# A helical minibinder against a RelE/ParE family toxin

The target is a type II toxin-antitoxin system toxin of the RelE/ParE family, from Campylobacterales, and the binder is a 94-residue miniprotein. Every structure and outcome described here is computed, and none has been measured in an assay.

Target sequence: MAMSYNIAYEKKVIKFLKKLAKSAPREFVKIDIFLNESLATCENPCTLPNAKHLQGFNDNRYRWRLGDYRIIGIVKNDTFQVIQIIKVAKRDENTYKGL

Starting design: EEEEEEDEEVVEVMKELARRRLKRLKKKLKKLRKKYKGKKDKKKEKIIDKLVDAVDEQADEVDAIGDDDDGPIVKLFDIRIRISKINQLISALQ

Structure prediction before any mutation:
Amino acid sequence: MAMSYNIAYEKKVIKFLKKLAKSAPREFVKIDIFLNESLATCENPCTLPNAKHLQGFNDNRYRWRLGDYRIIGIVKNDTFQVIQIIKVAKRDENTYKGL
Amino acid sequence: EEEEEEDEEVVEVMKELARRRLKRLKKKLKKLRKKYKGKKDKKKEKIIDKLVDAVDEQADEVDAIGDDDDGPIVKLFDIRIRISKINQLISALQ
């Protein structure tokens, strides 16, 4: 039975994604599909080929590559399986700044 | 080239994905409804009925989004966020 993750978004990520939905809708939908149809439905999002564990944090923080974009989230397996998306950024836009 | 046609394709993809997810959630809720009816847990049955209403409301919102809407992709993203919240509440009942 495939395990399912619920995708949660920080406010700043929602703001970024709403802005992207207006300015570059095709890029937005690729990210939306990845988050909600790939990441949320996979057995282990941490072992995906585009996943990288981010060291130096006190949480289970990962980065997923998607074209020109990097998606950063915290994988939580407490009571519920949740991936909290904390940043979405283009490559070379200070991807890890403010983490 | 006109970005309106590209936006319409994105809107239709997002509408279809939302409909599929909502249909899946409603199937889960029907299963849970049977489970808690068998246990005679009326409080959980009431919560499940409210979640079914919430799923139906989102489905109606998806169907109401048309070509002449202002900001249809943003509206669909808001619906995606609500679906995720509903899914989290459903997971708490499983």
């Amino acid at each position: 039975m495939a395990m399912s993750y619920n995708i949660a978004y920080e406010k700043k990520v929602i703001k970024f994604l709403k802005k992207l939905a207006k300015s570059a809708p095709r890029e937005f939908v690729k990210i939306d599909i990845f988050l909600n149809e790939s990441l949320a439905t996979c057995e282990n999002p941490c072992t995906l080929p585009n996943a990288k564990h981010l060291q130096g944090f006190n949480d289970n923080r990962y980065r997923w590559r998607l074209g020109d974009y990097r998606i950063i989230g915290i994988v939580k397996n407490d009571t519920f399986q949740v991936i909290q998306i904390i940043k979405v950024a283009k490559r070379d836009e200070n991807t890890y700044k403010g983490l | 080239e006109e970005e309106e046609e590209e936006d319409e394709e994105v809107v239709e993809v997002m509408k279809e994905l939302a409909r599929r997810r909502l249909k899946r959630l409603k199937k889960k809720l029907k299963k849970l409804r049977k489970k808690y009816k068998g246990k005679k847990d009326k409080k959980k049955e009431k919560i499940i009925d409210k979640l079914v209403d919430a799923v139906d409301e989102q489905a109606d919102e998806v169907d109401a989004i048309g070509d002449d809407d202002d900001g249809p992709i943003v509206k669909l993203f808001d619906i995606r966020i609500r679906i995720s919240k509903i899914n989290q509440l459903i997971s708490a009942l499983q």

The binder rests on two helices. In helix 1, Glu6 pairs with target Arg26, Val10, Met14 and Leu17 cover target Val29 and Ile33, and Arg21 reaches target Asn36 and Glu37. In helix 3, Phe77 lies against target Tyr9, Ile14, Leu17, Lys18 and Phe28. Nearby, Asp78 pairs with target Lys18 and Arg80 with target Asp32 and Glu37, while Ser84 and Asn87 hydrogen-bond to the target strand at Asn6.

Each mutant is built from the current lead, the best design so far, and compared with it. Residues belong to the binder unless assigned to the target.

## Helix 3 and the target's hydrophobic patch

A mutant combining Lys28Ile, Ile73Val and Asn87His is predicted to come out ahead of the starting design. The shorter Val73 keeps target Phe28 and exchanges target Pro25 for Val29. His87 rests against target Asn6 in place of a hydrogen bond, and position 28 makes no lasting contact. Elsewhere, Val13 gains target Ile33 and Asp7 pairs with target Arg26. No edit can be credited alone, and all three pass into the current lead.

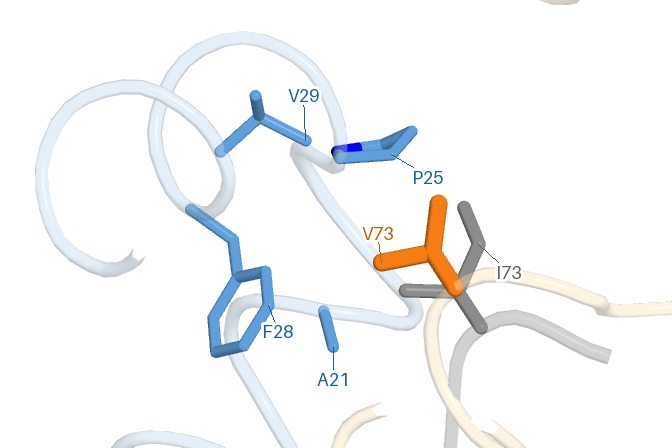
Ile73Val beside target Pro25, Phe28 and Val29, with the old side chain gray, the new one orange and target residues blue. Throughout, dashed lines are the polar contacts of just the one model drawn; the text counts only contacts that most of the models share.

Glu6Arg, Phe77Arg and Arg80Ser together make predicted binding far worse, and the model cannot place the binder reliably. The edits plausibly set a positive charge against target Arg26, push another into a hydrophobic patch and remove the partner of target Asp32.

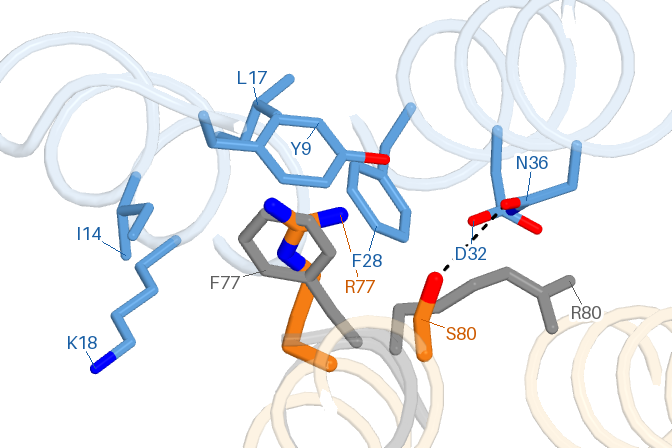
Phe77Arg and Arg80Ser with target Tyr9, Phe28 and Asp32.

In the model, Phe77Leu with Gln88Glu leaves binding about the same. Leucine gives up target Tyr9 and Ile14 but keeps target Leu17, Lys18 and Phe28, suggesting that a smaller nonpolar group can serve here. Position 88 only grazes target Asn6 either way. The current lead is unchanged.

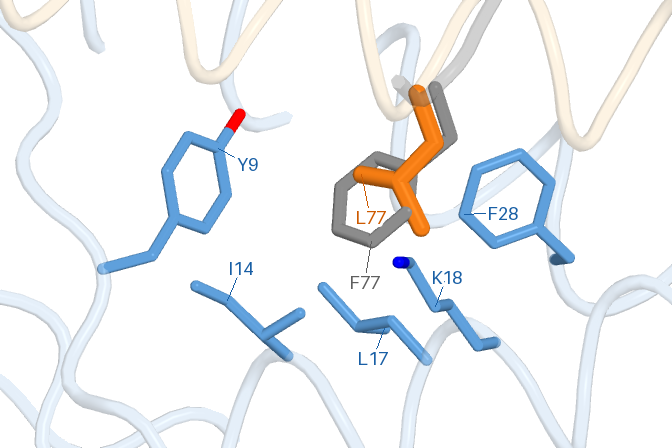
Phe77Leu among target Tyr9, Ile14, Leu17, Lys18 and Phe28.

With Asp78Asn and Ala92Thr, the binder is expected to hold the target more loosely, and the mutant is dropped. The salt bridge to target Lys18 becomes a hydrogen bond, while Thr92, like alanine, hardly reaches target Phe80. Losing the charge at 78 is the likelier cause, although a distant bridge from Glu3 to target Arg26 also disappears.

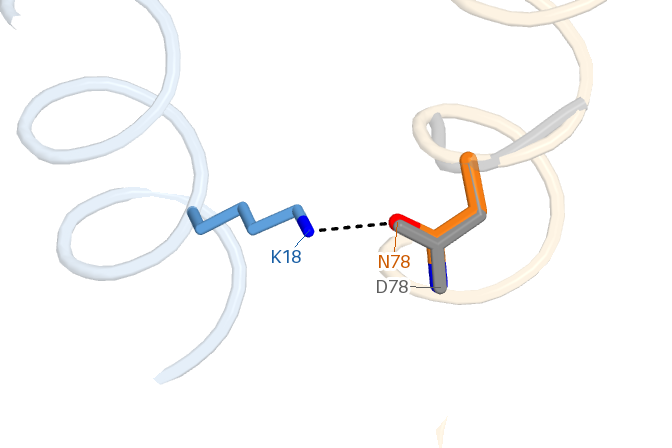
Asp78Asn facing target Lys18.

## The rim near target Asn6

Where Glu3Asp and His87Gln are made, predicted affinity is preserved. The shorter Asp3 lets go of target Arg26, and Gln87 only brushes target Tyr5 and Asn6, where histidine sat against Asn6. New contacts from Val10 and Met14 may compensate. Neither edit is kept.

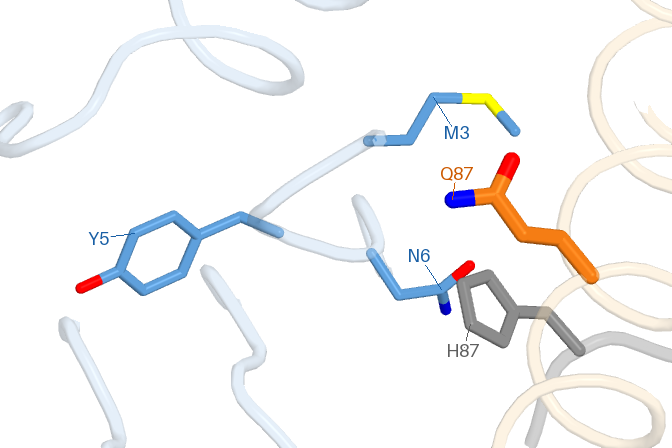
His87Gln near target Met3, Tyr5 and Asn6.

Paired with Ala92Tyr, His87Gln should again come out level with the current lead, which stays in place. The larger Tyr92 settles against target Phe80, while Glu3 and Asp7 lose their bridges to target Arg26. Close contact from position 87 appears dispensable.

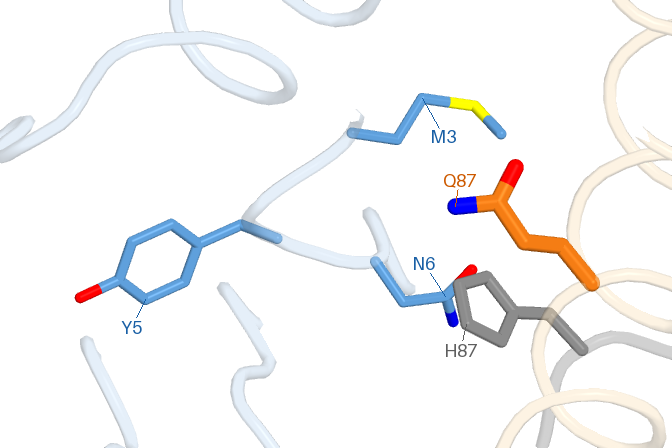
His87Gln with target Met3, Tyr5 and Asn6.

Ile65Ala and His87Lys give much poorer predicted binding. Lys87 hydrogen-bonds to the backbone of target Tyr5, but the binder shifts and Arg21 loses its own bond to that backbone. Position 65, in a loop, has no stable target contact. Either the added charge or a loss of support within the binder could be responsible.

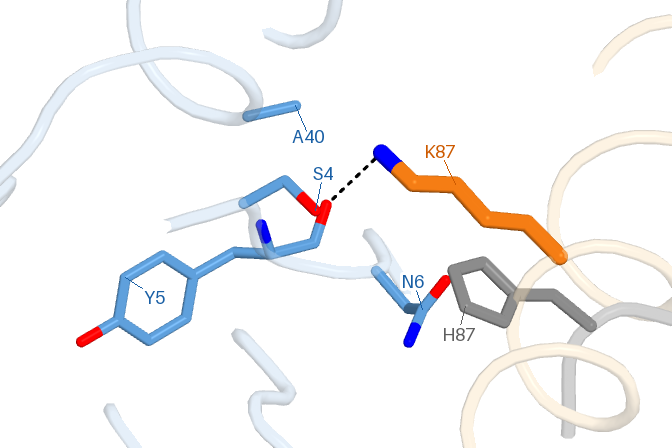
His87Lys near target Ser4, Tyr5 and Asn6.

## The center of the interface

Modelled together, Phe77His, Asp78Glu and Arg80Phe leave the binder far worse at binding, in a displaced pose. Glu78 still pairs with target Lys18, but Phe80 lies against target Phe28 and Asp32 with no charge to offer. His77 touches the same residues that leucine did, so its polarity, or the lost bridge at 80, is a better suspect than its reduced reach.

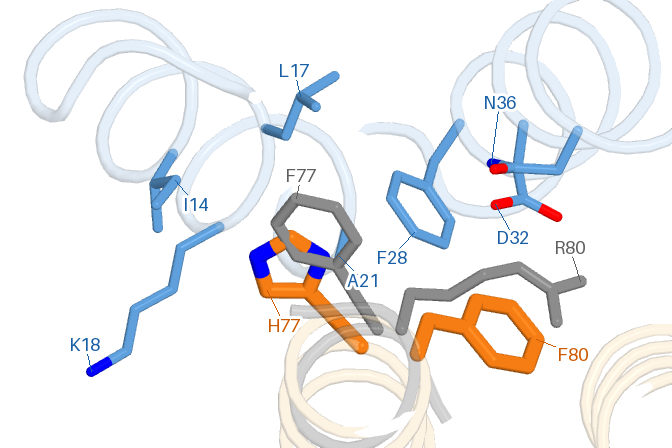
Phe77His and Arg80Phe with target Leu17, Lys18, Phe28 and Asp32.

The mutant carrying Phe77Tyr and Gln88Asn is expected to bind much more loosely, and no trustworthy pose emerges. Since Gln88 scarcely meets the target, suspicion falls on the tyrosine hydroxyl, which may find neither room nor a partner where phenylalanine sat.

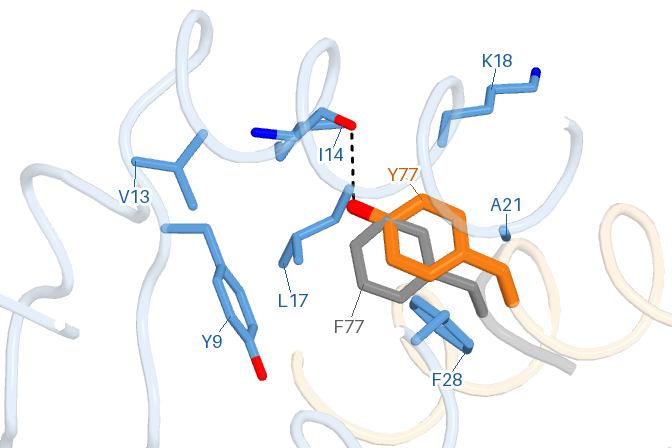
Phe77Tyr among target Tyr9, Ile14, Leu17 and Phe28.

With Leu17Asp, Phe77Asn and Arg80Glu, computed affinity falls steeply and the binder's placement becomes uncertain. Two hydrophobic contacts turn polar, and new carboxylates appear where the old side chains met target Glu37 and Asp32. Poor burial and charge repulsion probably combine.

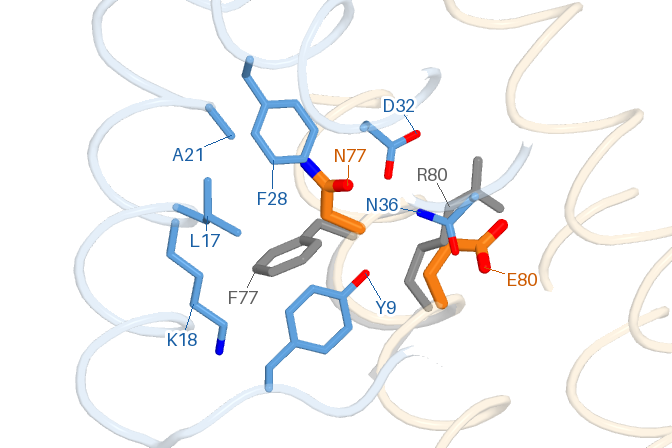
Phe77Asn and Arg80Glu, laid onto the earlier design's pose, with target Tyr9, Phe28 and Asp32.

The Leu17Tyr and Val73Met mutant is predicted to finish level with the current lead and does not replace it. Tyr17 retains target Ile33 and Glu37 but loses target Asn36. Met73 adds target Ala21 and Pro25 to the contacts of valine. Both sites seem to have room for larger side chains, with no net benefit from this pair.

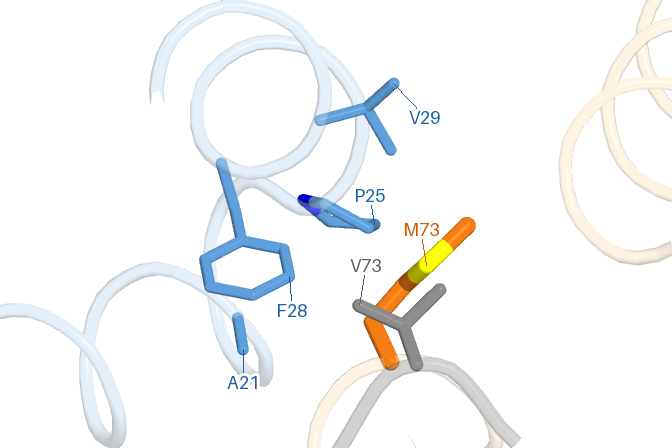
Val73Met with target Ala21, Pro25, Phe28 and Val29.

## Helix 1 and the flanking polar contacts

Glu6Asp and Ala92Met make no real difference to predicted binding and are not retained. Asp6, one methylene shorter, no longer holds target Arg26, and Met92 only skims target Phe80. The salt bridge from position 6 therefore seems to contribute little.

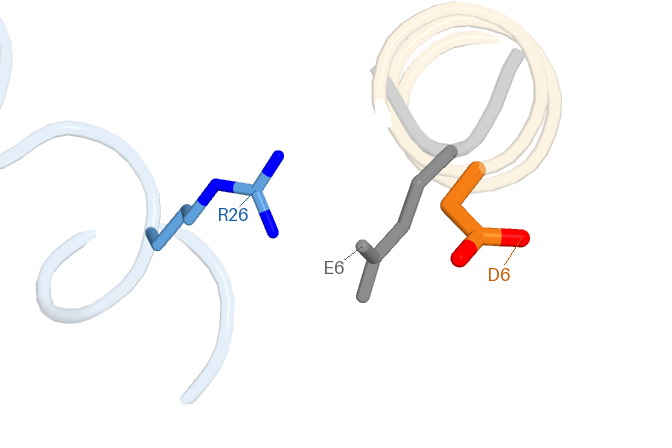
Glu6Asp near target Arg26.

In the model, Arg20His, Arg21Val and Asp78Trp leave the binder far worse off, without a dependable pose. Arg20 had no lasting target contact, but valine cannot reproduce the hydrogen bonds from Arg21 to target Ser4 and Tyr5. Tryptophan, in turn, puts bulk where a carboxylate met target Lys18. Either loss could matter.

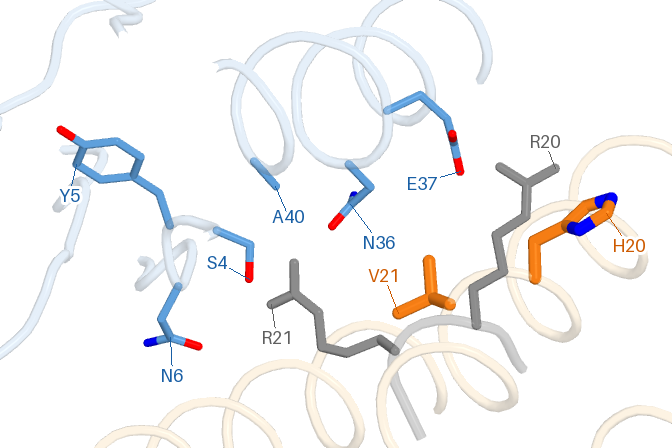
Arg21Val and Arg20His near target Ser4, Tyr5, Asn36 and Glu37.

With Arg24Ser and Ala92Tyr, the binder is expected to bind as before, so the current lead stands. Ser24 meets target Met3, whereas arginine grazed target Ser4. This time Tyr92 makes only glancing contact with target Phe80, suggesting that its earlier packing is not a firm feature.

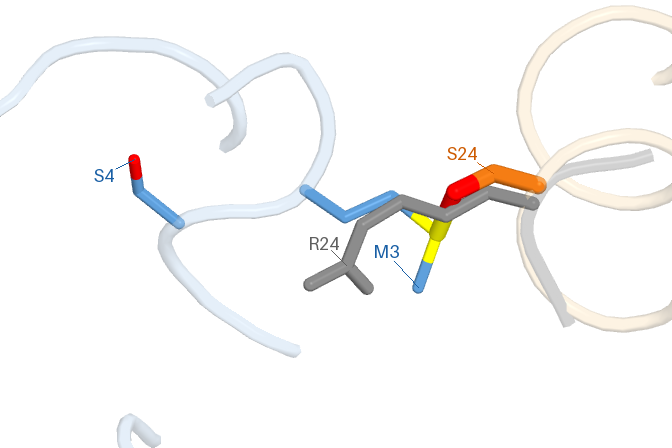
Arg24Ser beside target Met3 and Ser4.

Where Glu6Ile and Arg80Lys are made, predicted affinity drops sharply. Ile6 leaves target Arg26 for Pro25, while Lys80 keeps both the bridge to target Asp32 and the contact with target Asn36. Glu3, Val13 and Arg21 also lose contacts. These changes do not clearly explain so large a fall, though lysine may be an imperfect substitute for arginine's broad guanidinium group.

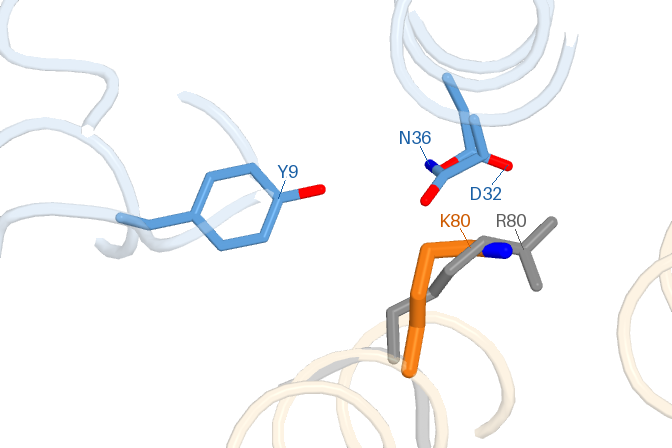
Arg80Lys with target Tyr9, Asp32 and Asn36.

Asp7Ser with Phe77Tyr should land far behind the current lead, and the model finds no convincing pose. Serine removes a charge that paired with target Arg26, but that bridge has lapsed before at no evident cost. Tyrosine at 77 has now accompanied the same collapse with different partner edits, strengthening the case against its hydroxyl.

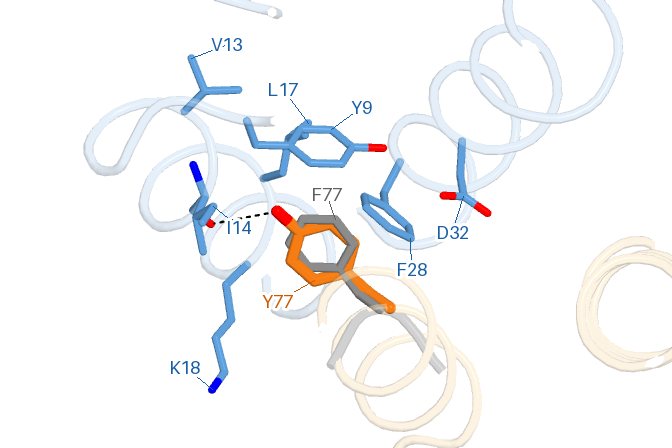
Phe77Tyr with target Tyr9, Ile14, Leu17 and Phe28.

Glu1Gln and Glu6Met improve predicted binding, and this mutant becomes the current lead. Met6 lies against target Arg26 in place of the salt bridge, while position 1 has no steady contact before or after. A flexible, unbranched side chain may suit the aliphatic stem of arginine. Both edits also remove negative charge, however, and neither is tested alone.

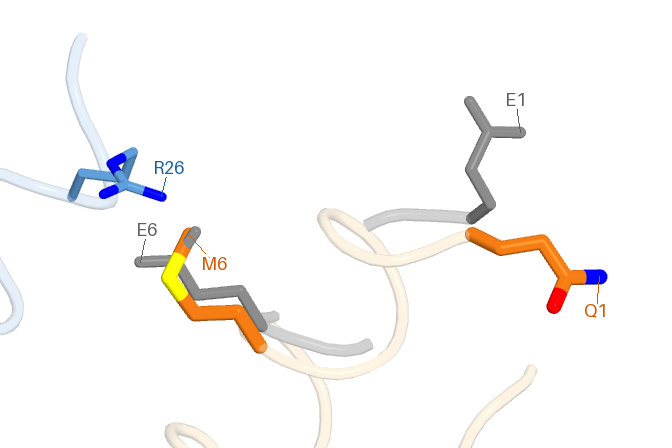
Glu6Met and Glu1Gln, shown with target Arg26.

In the model, Asp7Glu, Arg21Ile and Arg80Met leave the binder worse at binding, and they are discarded. Ile21 forfeits the hydrogen bonds to target Ser4 and Tyr5, Met80 keeps target Asn36 but loses the Asp32 bridge, and Glu7 gives up a faint touch on target Arg26. New packing from Val10, Val13 and Met14 apparently cannot replace what the arginines provided.

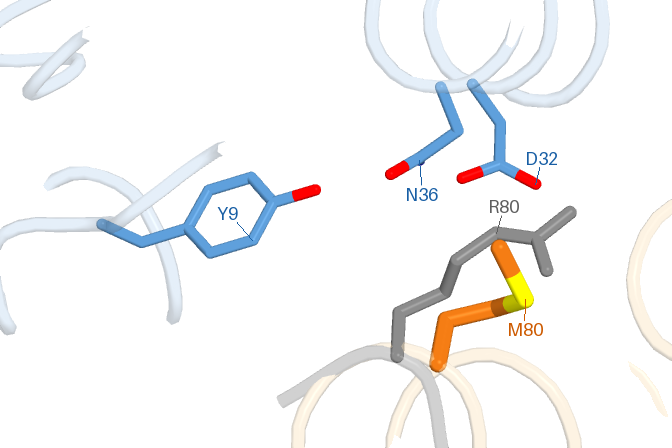
Arg80Met with target Tyr9, Asp32 and Asn36.

With His87Arg, Gln88Lys and Ser91Asn, the binder is expected to bind far more loosely. Arg87 keeps target Asn6 and adds a hydrogen bond to the backbone of target Met3, while positions 88 and 91 retain their contacts. As with Lys87, Arg21 loses the backbone of target Tyr5, here turning to target Asn36 and Glu37. Positive charge at this rim may be unfavorable, but the contacts alone do not account for the size of the loss.

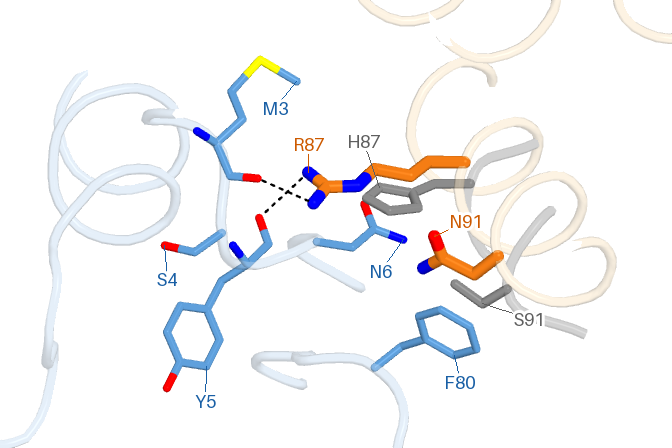
His87Arg and Ser91Asn with target Met3, Asn6 and Phe80.

## The assembled complex

The best design overall carries Glu1Gln, Glu6Met, Lys28Ile, Ile73Val and Asn87His. It is predicted to bind better than the starting design, with a confidently modelled interface.

Final design: QEEEEMDEEVVEVMKELARRRLKRLKKILKKLRKKYKGKKDKKKEKIIDKLVDAVDEQADEVDAIGDDDDGPVVKLFDIRIRISKIHQLISALQ

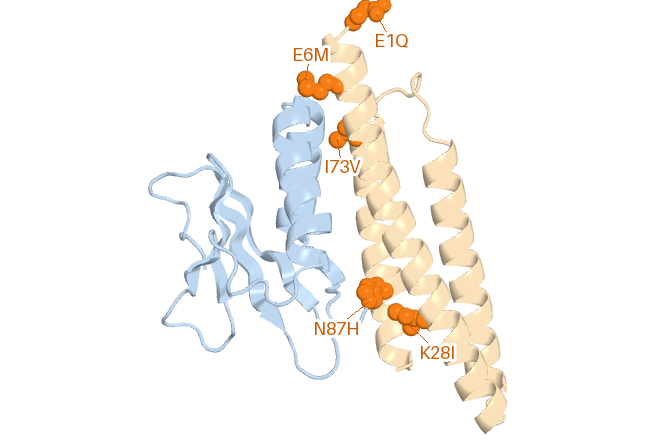
The whole final complex, with the target pale blue, the binder pale orange and side chains that differ from the start as orange spheres.

## What the target wants from a binder

The predictions favor a nonpolar center. Position 77 suits phenylalanine, or leucine, against target Leu17, Lys18 and Phe28, and every mutant with a polar or charged residue there, including tyrosine, fares far worse. Val73 and the helix 1 stripe of Val10, Val13, Met14 and Leu17 extend the cover over target Val29 and Ile33.

Around that center, the predictions favor Asp78 opposite target Lys18, Arg80 opposite target Asp32, and Arg21 bonded to target Ser4 and Tyr5. All mutants that replace these fall behind, although always alongside other edits. Ser84 also bonds to the target strand, but its importance is untested.

At the edges, methionine at 6 is favored in combination with Gln1, and salt bridges to target Arg26 appear optional. Position 87 suits histidine or glutamine, with lysine and arginine best avoided. Positions 24 and 92 seem permissive, and enlarging 92 toward target Phe80 brings no predicted gain.